Side-chain replacements in a nanobody against a bacterial acyltransferase

The target, a bacterial acyltransferase: MKKIFFLISKVIIPLFYSQKYLTGRWFQYPNVEGYKWCWKAVFLQKILGKNRKVPWPISGQIVVGNKDNIHFDINDLNNFQHYGCYFQNYRGNITLGKGTYIAPNVGIITENHDLLNLDLHQKAQDVVIGEQCWIGMN

The starting nanobody, numbered sequentially along the chain: QVQLQESGGGLVQAGGSLRLSCKASGIIFSKYYMTWYRQAPGKERELVALIWPSGTEFTVDSVKGRFTISRDNVQNTVYLEMNNLKPEDTAVYYCNAGLSGERDTYWGQGTQVTVSS

Modelled complex:
């Protein structure tokens, strides 16, 4: 049953998600967690359109500003499967160090607006997160 | 006083190679992630490659397989080996140093790379 689920998922899931994000430890049999995440996310993400443009499985309770401006190791795909995180990266890059865990409800901000000088504050500032860190609200 | 000094830029024909260097002083180099950025005329600065203190590297897709970032913690120097250069790689290349979790970073003055067709 687990092997049948894996084989069916391997054929069907690439119709919805980019193949480059369906690799690594979460998608190597006997590990089926990657495909479970895909099936959990696909209806809200691809049918109802929450995070539709994001080419990897992502929780509907997580926001990524720009899919092209976040960089992470595919083995850390777990960081997008829980809830409440806000990756504010519309113009700035967020680069996550390998092996780092981002806890639920964490915001990572690349753009700040200066309320006193809105005309002067337009540059995004890239954010680099260290490797093998635990990033949490608590 | 922190200083980042880039070198190794120049004019090269398409398909050629260059090696950029950035020597750092005034920081504990082994604790800093090092980044290469580039800015072509009339365009915004863009990320090219990054290397963590551990030596783990990241390279953007547009240059993956052609550019390699590395570091020498004894010489306090980060390198960008650029191979199979294309005219679209023409830009000023900037070295950047930062500590993870801190927003403020240090910039070098930049070195010009020009790739002729």
């Amino acid at each position: 049953m687990k092997k049948i689920f894996f084989l069916i998922s391997k054929v069907i899931i690439p119709l919805f998600y980019s193949q480059k994000y369906l690799t690594g430890r979460w998608f190597q049999y006997p590990n089926v967690e990657g495909y479970k995440w895909c099936w959990k996310a696909v209806f809200l993400q691809k049918i109802l359109g929450k995070n539709r443009k994001v080419p990897w499985p992502i929780s509907g309770q997580i926001v990524v500003g720009n899919k092209d401006n976040i960089h992470f190791d595919i083995n850390d795909l777990n960081n997008f499967q829980h809830y409440g995180c806000y990756f504010q990266n519309y113009r700035g890059n967020i680069t996550l160090g390998k092996g780092t865990y981002i806890a639920p409800n964490v915001g990572i901000i690349t753009e700040n607006h200066d309320l006193l000088n809105l005309d002067l504050h337009q540059k995004a500032q890239d954010v680099v997160i260290g490797e093998q860190c635990w990033i949490g609200m608590n | 006083q922190v200083q980042l000094q880039e070198s190794g830029g120049g004019l090269v024909q398409a398909g050629g190679s260059l090696r950029l260097s950035c020597k750092a002083s005034g920081i504990i180099f082994s604790k800093y992630y090092m980044t290469w950025y580039r800015q072509a005329p009339g365009k915004e600065r863009e990320l090219v490659a990054l290397i963590w203190p551990s030596g783990t590297e990241f390279t953007v897709d547009s240059v993956k397989g052609r550019f390699t970032i590395s570091r020498d913690n004894v010489q306090n120097t980060v390198y960008l080996e650029m191979n199979n250069l294309k005219p679209e790689d023409t830009a000023v290349y900037y070295c950047n140093a930062g500590l993870s979790g801190e927003r403020d970073t240090y910039w070098g003055q930049g070195t010009q790379v020009t790739v002729s067709s």

All structures and binding effects here were predicted from computed models, not measured.

1. The first design combined p.Tyr33Thr, p.Ser54Asn and p.Arg103Met. Tyr33 in CDR1 had rested on target Val128, Ser54 in CDR2 had hydrogen-bonded to target Glu131, and Arg103 in CDR3 to target Ile109 and Gln125. Against the starting nanobody, these replacements were predicted to leave a far poorer binder. No reliable binding geometry emerged, so the cause remained open.

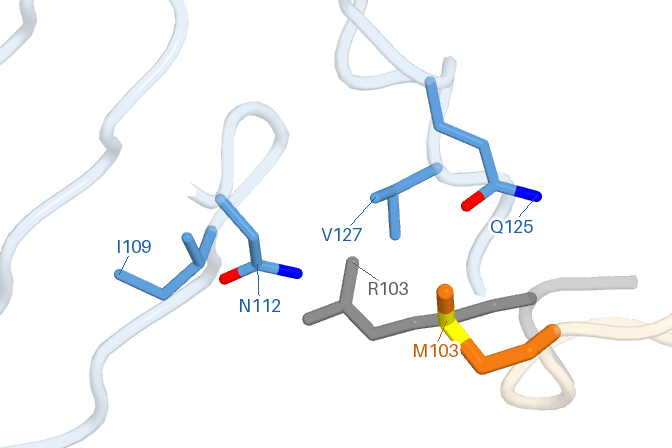
Replacement p.Arg103Met overlaid on the earlier pose, with the old side chain gray, the new one orange, and target residues, including Ile109 and Gln125, blue. Each close-up shows one of several predicted models, with close polar atoms joined by dashes; the text counts only contacts that most of the models share.

2. The replacements p.Tyr33Pro and p.Trp52Tyr altered two rings touching target Val128; Trp52, in CDR2, also covered target Thr95 to Gly97 and Glu131. Together they were predicted to disfavor binding strongly. The nanobody could not be placed with confidence, perhaps because proline distorted CDR1 or tyrosine suited the patch poorly.

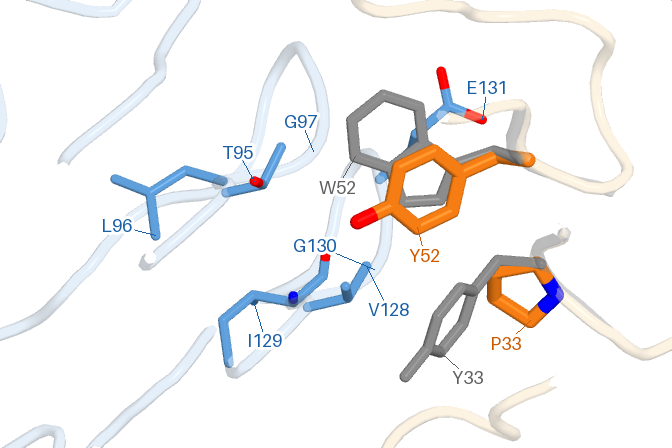
Replacements p.Trp52Tyr and p.Tyr33Pro overlaid on the earlier pose, near target Thr95, Val128 and Glu131.

3. In CDR3, p.Ser100Ala changed a residue that grazed target Val128, Ile129 and Gly130. Predicted binding improved, and this design became the running best. Alanine made the same faint contacts, which left the gain unexplained, although shedding an unpaired hydroxyl may have lowered the cost of displacing water.

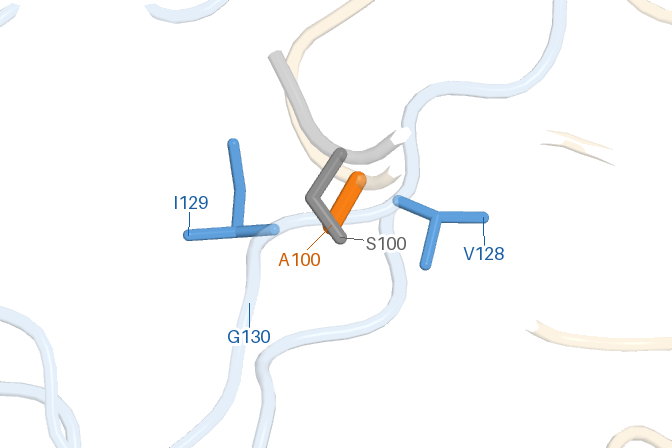
Replacement p.Ser100Ala beside target Val128, Ile129 and Gly130.

4. In CDR2, p.Thr56Gln changed a hydrogen-bond partner of target Glu131, and p.Phe58Ala a ring lying against target His71. Against the running best, the pair was predicted to leave a much poorer binder. Its placement was uncertain; lost ring surface or glutamine's longer reach could have contributed.

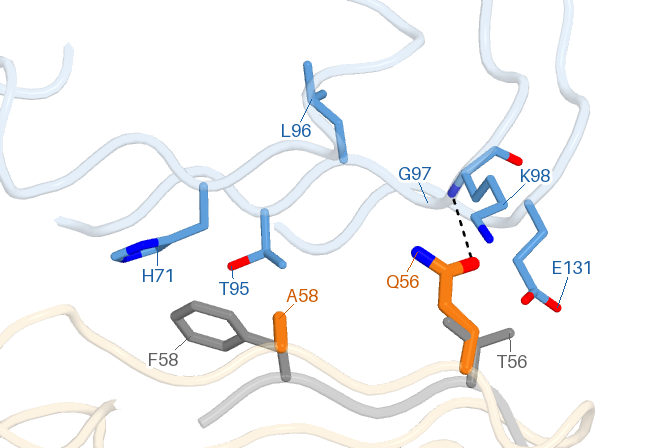
Replacements p.Thr56Gln and p.Phe58Ala near target His71 and Glu131.

5. The replacement p.Arg103Gly removed a side chain that, in the running best, only brushed target Gln125. It disfavored binding in the prediction. Gly103 formed a backbone hydrogen bond to that glutamine, so the contacts did not explain the loss; a more flexible CDR3 was one possibility.

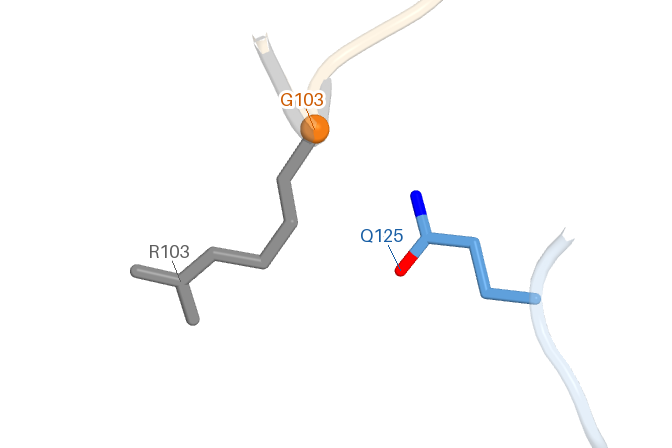
Replacement p.Arg103Gly beside target Gln125.

6. This design joined p.Ala100Ser, p.Arg103Pro and p.Thr105Ser in CDR3. Ala100 had skimmed target Val128 to Gly130, and Arg103 target Gln125, while Thr105 had no lasting partner. Predicted binding worsened sharply. No dependable complex emerged; the restored hydroxyl and proline's backbone constraint were plausible causes.

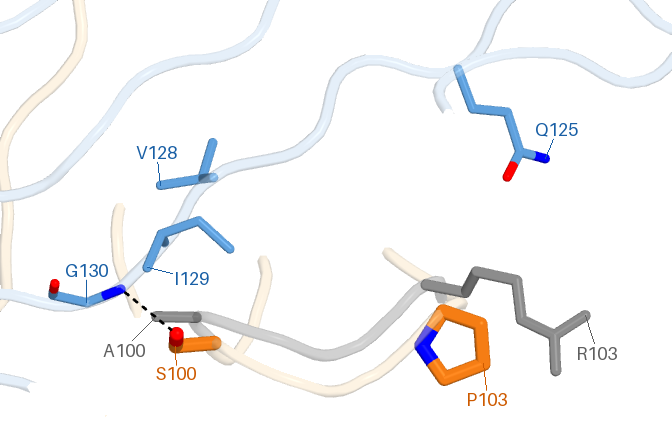
Replacements p.Ala100Ser and p.Arg103Pro near target Gln125 and Val128 to Gly130.

7. The replacements p.Trp52Arg, p.Thr56Arg and p.Phe58Gln changed CDR2 residues that met, respectively, the target's Thr95 and Val128 patch, Glu131 and His71. They were predicted to leave a far poorer binder than the running best. No pose was trustworthy, which suggested that positive charge near target Glu131 could not make up for lost aromatic packing.

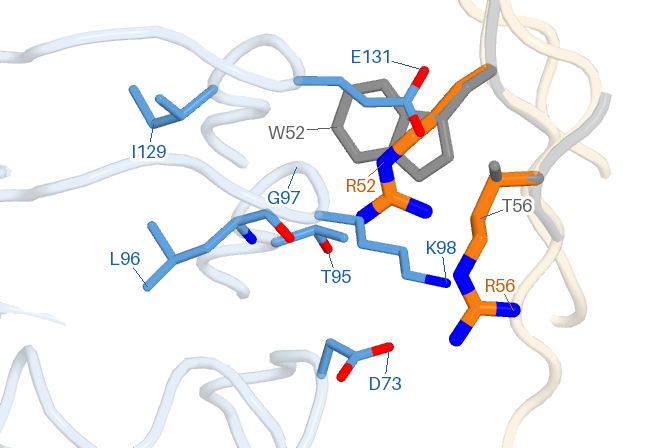
Replacements p.Trp52Arg and p.Thr56Arg overlaid on the earlier pose, near target Thr95, Lys98 and Glu131.

8. This design paired p.Lys31Arg, at a CDR1 position without stable contact, with p.Gly101Asn, where the CDR3 backbone hydrogen-bonded to that of target Val128. The pair was predicted to favor binding and was carried forward. Asn101 kept that bond and added one to the backbone of target Gly130, while the binder's Arg103 backbone bonded to target Gln125. Arg31 remained unengaged, making asparagine the likelier contributor, although neither replacement was tested alone.

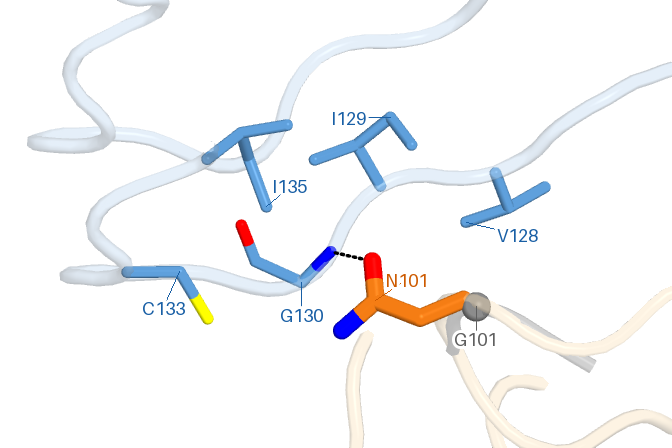
Replacement p.Gly101Asn beside target Val128, Gly130 and Cys133.

9. The replacements p.Ala100Thr and p.Asn101Gly changed the light contact with target Val128 to Gly130 and the amide bonded to target Gly130. Modelled binding worsened. Thr100 sat more closely against that stretch, and binder Thr56 against target Glu131, but the hydrogen bonds to target Gly130 and Gln125 disappeared. The extra packing apparently did not repay their loss.

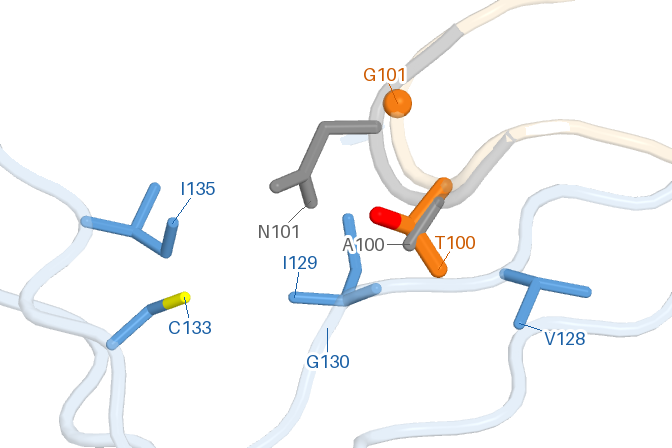
Replacements p.Asn101Gly and p.Ala100Thr along target Val128 to Gly130.

10. With p.Tyr33Phe and p.Ala100Tyr, the ring on target Val128 lost its hydroxyl and the small residue skirting target Val128 to Gly130 grew. Against the running best, this was predicted to give a much poorer binder. It found no clear placement. Crowding at position 100 was plausible, but the missing hydroxyl could also have mattered.

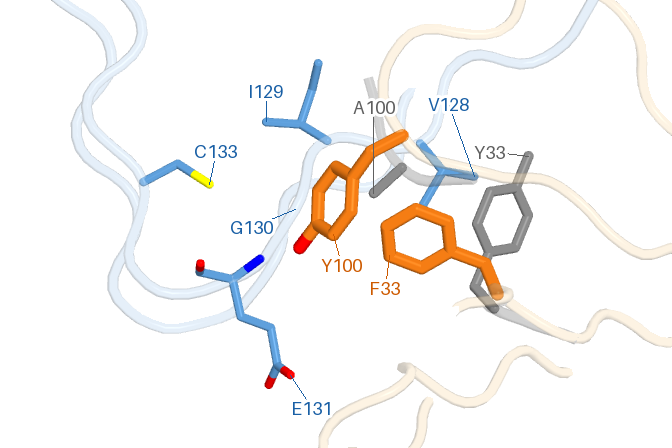
Replacements p.Ala100Tyr and p.Tyr33Phe overlaid on the earlier pose, along target Val128 to Glu131.

11. This design combined p.Trp52Phe, p.Phe58Met and p.Asp104Met. Trp52 had covered target Thr95 to Gly97, Val128 and Glu131, Phe58 had met target His71, and Asp104 in CDR3 had grazed target Gln125. The set favored predicted binding and gave the new running best. Phe52 kept its patch except target Leu96, Met58 retained target His71, and Met104 had no persistent contact. Binder Leu50 now reached target Thr95, and binder Arg103 lay against target Gln125. A smaller ring and a flexible methionine may have let the surfaces settle together, though no single replacement could be credited.

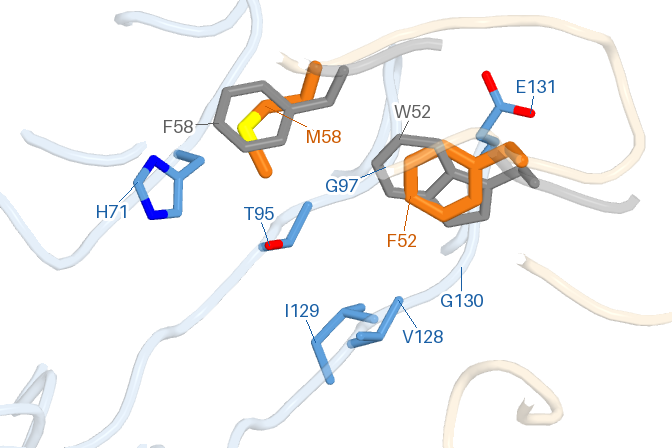
Replacements p.Trp52Phe and p.Phe58Met near target His71, Thr95 and Val128.

12. The replacements p.Tyr33Arg and p.Phe52Tyr changed both rings that met target Val128. Predicted binding worsened greatly, and the geometry was unresolved. A charge or an added hydroxyl was probably costly to bury beside this nonpolar side chain.

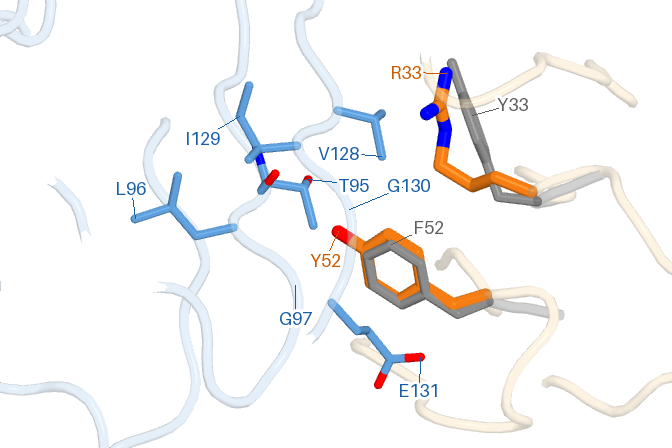
Replacements p.Phe52Tyr and p.Tyr33Arg overlaid on the earlier pose, near target Thr95, Val128 and Glu131.

13. Here p.Phe52Trp, p.Ser54Thr and p.Asn101Ser altered the ring over target Thr95, a hydrogen-bond partner of target Glu131, and the link to target Val128 and Gly130. They were predicted to leave a far poorer binder than the running best. Trp52 regained target Leu96 and Thr54 kept its bond, but Ser101 disengaged and binder Leu50 lost target Thr95. Those losses probably outweighed the recovered contact.

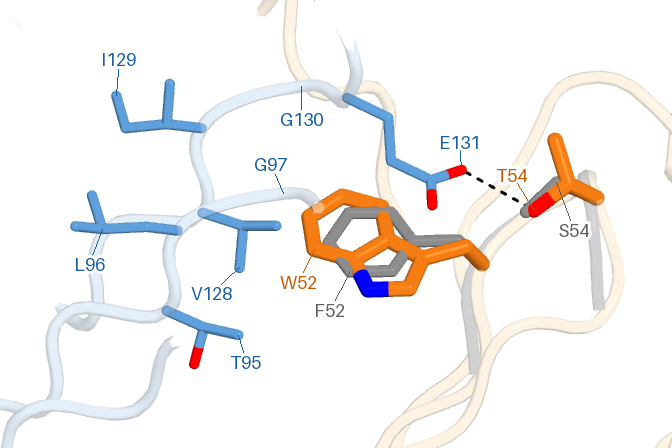
Replacements p.Phe52Trp and p.Ser54Thr near target Thr95, Leu96 and Glu131.

14. The lone replacement p.Arg103Pro changed a residue that now hydrogen-bonded to the backbone of target Ile109 and both lay against and bonded to target Gln125. It was predicted to disfavor binding strongly. Proline kept only the backbone bond to the glutamine, suggesting that arginine's side chain mattered, although ring strain in the loop could have added to the loss.

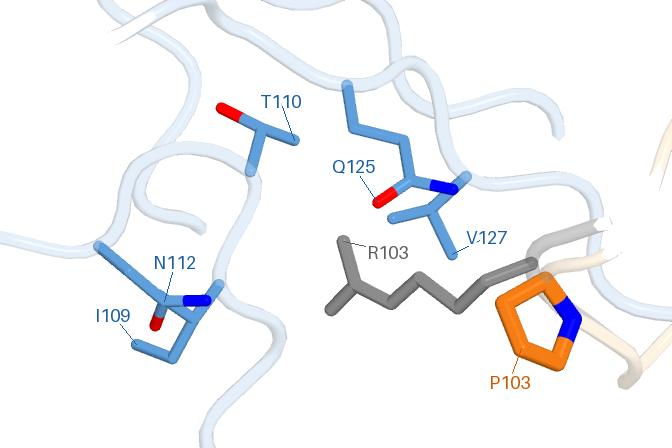
Replacement p.Arg103Pro near target Ile109 and Gln125.

15. This design carried p.Leu50Ile and p.Asn101Leu. Leu50 in CDR2 had touched target Thr95 and Val128, and Asn101 had bonded to target Val128 and Gly130. Computed binding worsened markedly, with no reliable pose. Leucine could not reproduce the amide's hydrogen bonding, and isoleucine's branching may have fitted poorly.

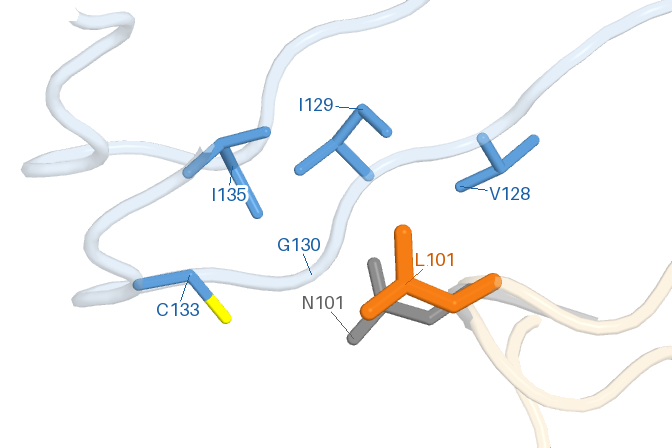
Replacement p.Asn101Leu beside target Val128 to Gly130.

16. The replacements p.Ser54Gly, p.Met58Val and p.Arg103Lys changed partners of target Glu131, His71, and Ile109 with Gln125, respectively. Against the running best, they were predicted to leave a much poorer binder. Its orientation was uncertain. Each side chain was shorter and may have fallen short of its partner, even though lysine preserved the charge.

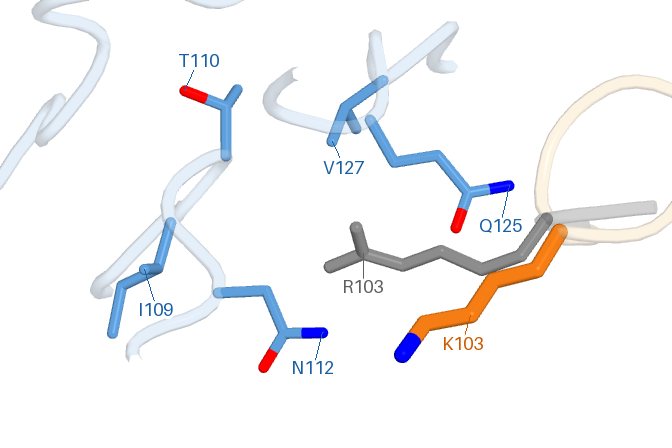
Replacement p.Arg103Lys near target Ile109, Gln125 and Val127.

17. With p.Met58Arg and p.Arg103Ser, the residue against target His71 became charged and the one spanning target Ile109 and Gln125 became small. The pair heavily disfavored predicted binding. No convincing complex emerged, possibly reflecting both buried charge and lost reach.

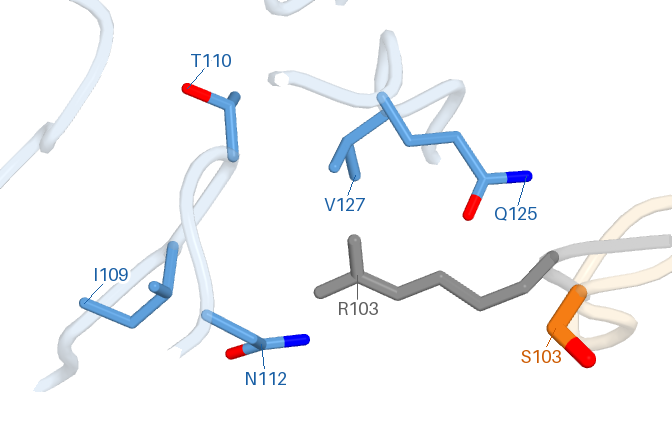
Replacement p.Arg103Ser overlaid on the earlier pose, near target Ile109 and Gln125.

18. The replacements p.Asn101Ala and p.Arg103Met changed the side chains bonded to the target backbone at Gly130 and Ile109. Predicted binding worsened greatly. Ala101 kept the backbone pairing with target Val128 and Met103 still lay against target Gln125, but the hydrogen bonds to target Gly130, Ile109 and Gln125 were gone. Nonpolar contact seemed an inadequate substitute.

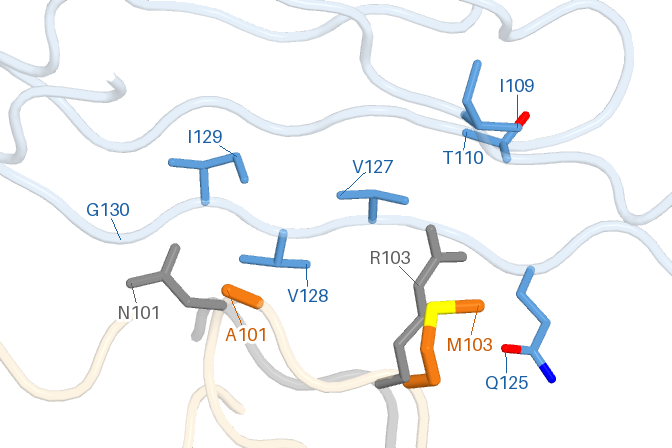
Replacements p.Asn101Ala and p.Arg103Met near target Ile109, Gln125, Val128 and Gly130.

Design 11 was the best overall and was predicted to bind far better than the start. It carried p.Lys31Arg, p.Trp52Phe, p.Phe58Met, p.Ser100Ala, p.Gly101Asn and p.Asp104Met.

Its sequence: QVQLQESGGGLVQAGGSLRLSCKASGIIFSRYYMTWYRQAPGKERELVALIFPSGTEMTVDSVKGRFTISRDNVQNTVYLEMNNLKPEDTAVYYCNAGLANERMTYWGQGTQVTVSS

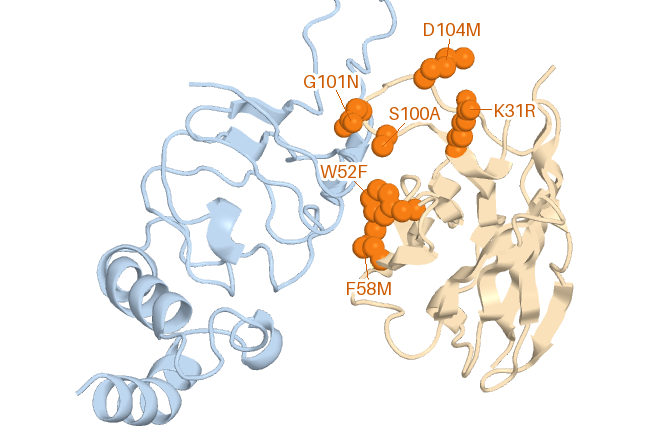
The final complex, with the target pale blue, the binder pale orange and the side chains that differ from the start as orange spheres.

The predictions favored a binder with nonpolar packing bordered by hydrogen bonds. Binder Tyr33, Leu50 and Phe52 covered the target's Val128 and Thr95 patch, and Met58 met target His71. The small hydroxyl side chains of binder Ser54 and Thr56 engaged target Glu131. In CDR3, the preference was for a small nonpolar Ala100, an amide at 101 reaching the backbone of target Gly130, and arginine at 103 spanning target Ile109 and Gln125. Framework Tyr37, Leu47 and Asp61 met target Asp126, Asn93 and Lys20, respectively, but were never varied.

The predictions disfavored every design that replaced binder Arg103, Asn101 or Tyr33, put tyrosine or arginine at 52, or put a short or polar residue at 58. Of these, only replacements of Arg103 were tested alone, so the other cautions rested on combined changes.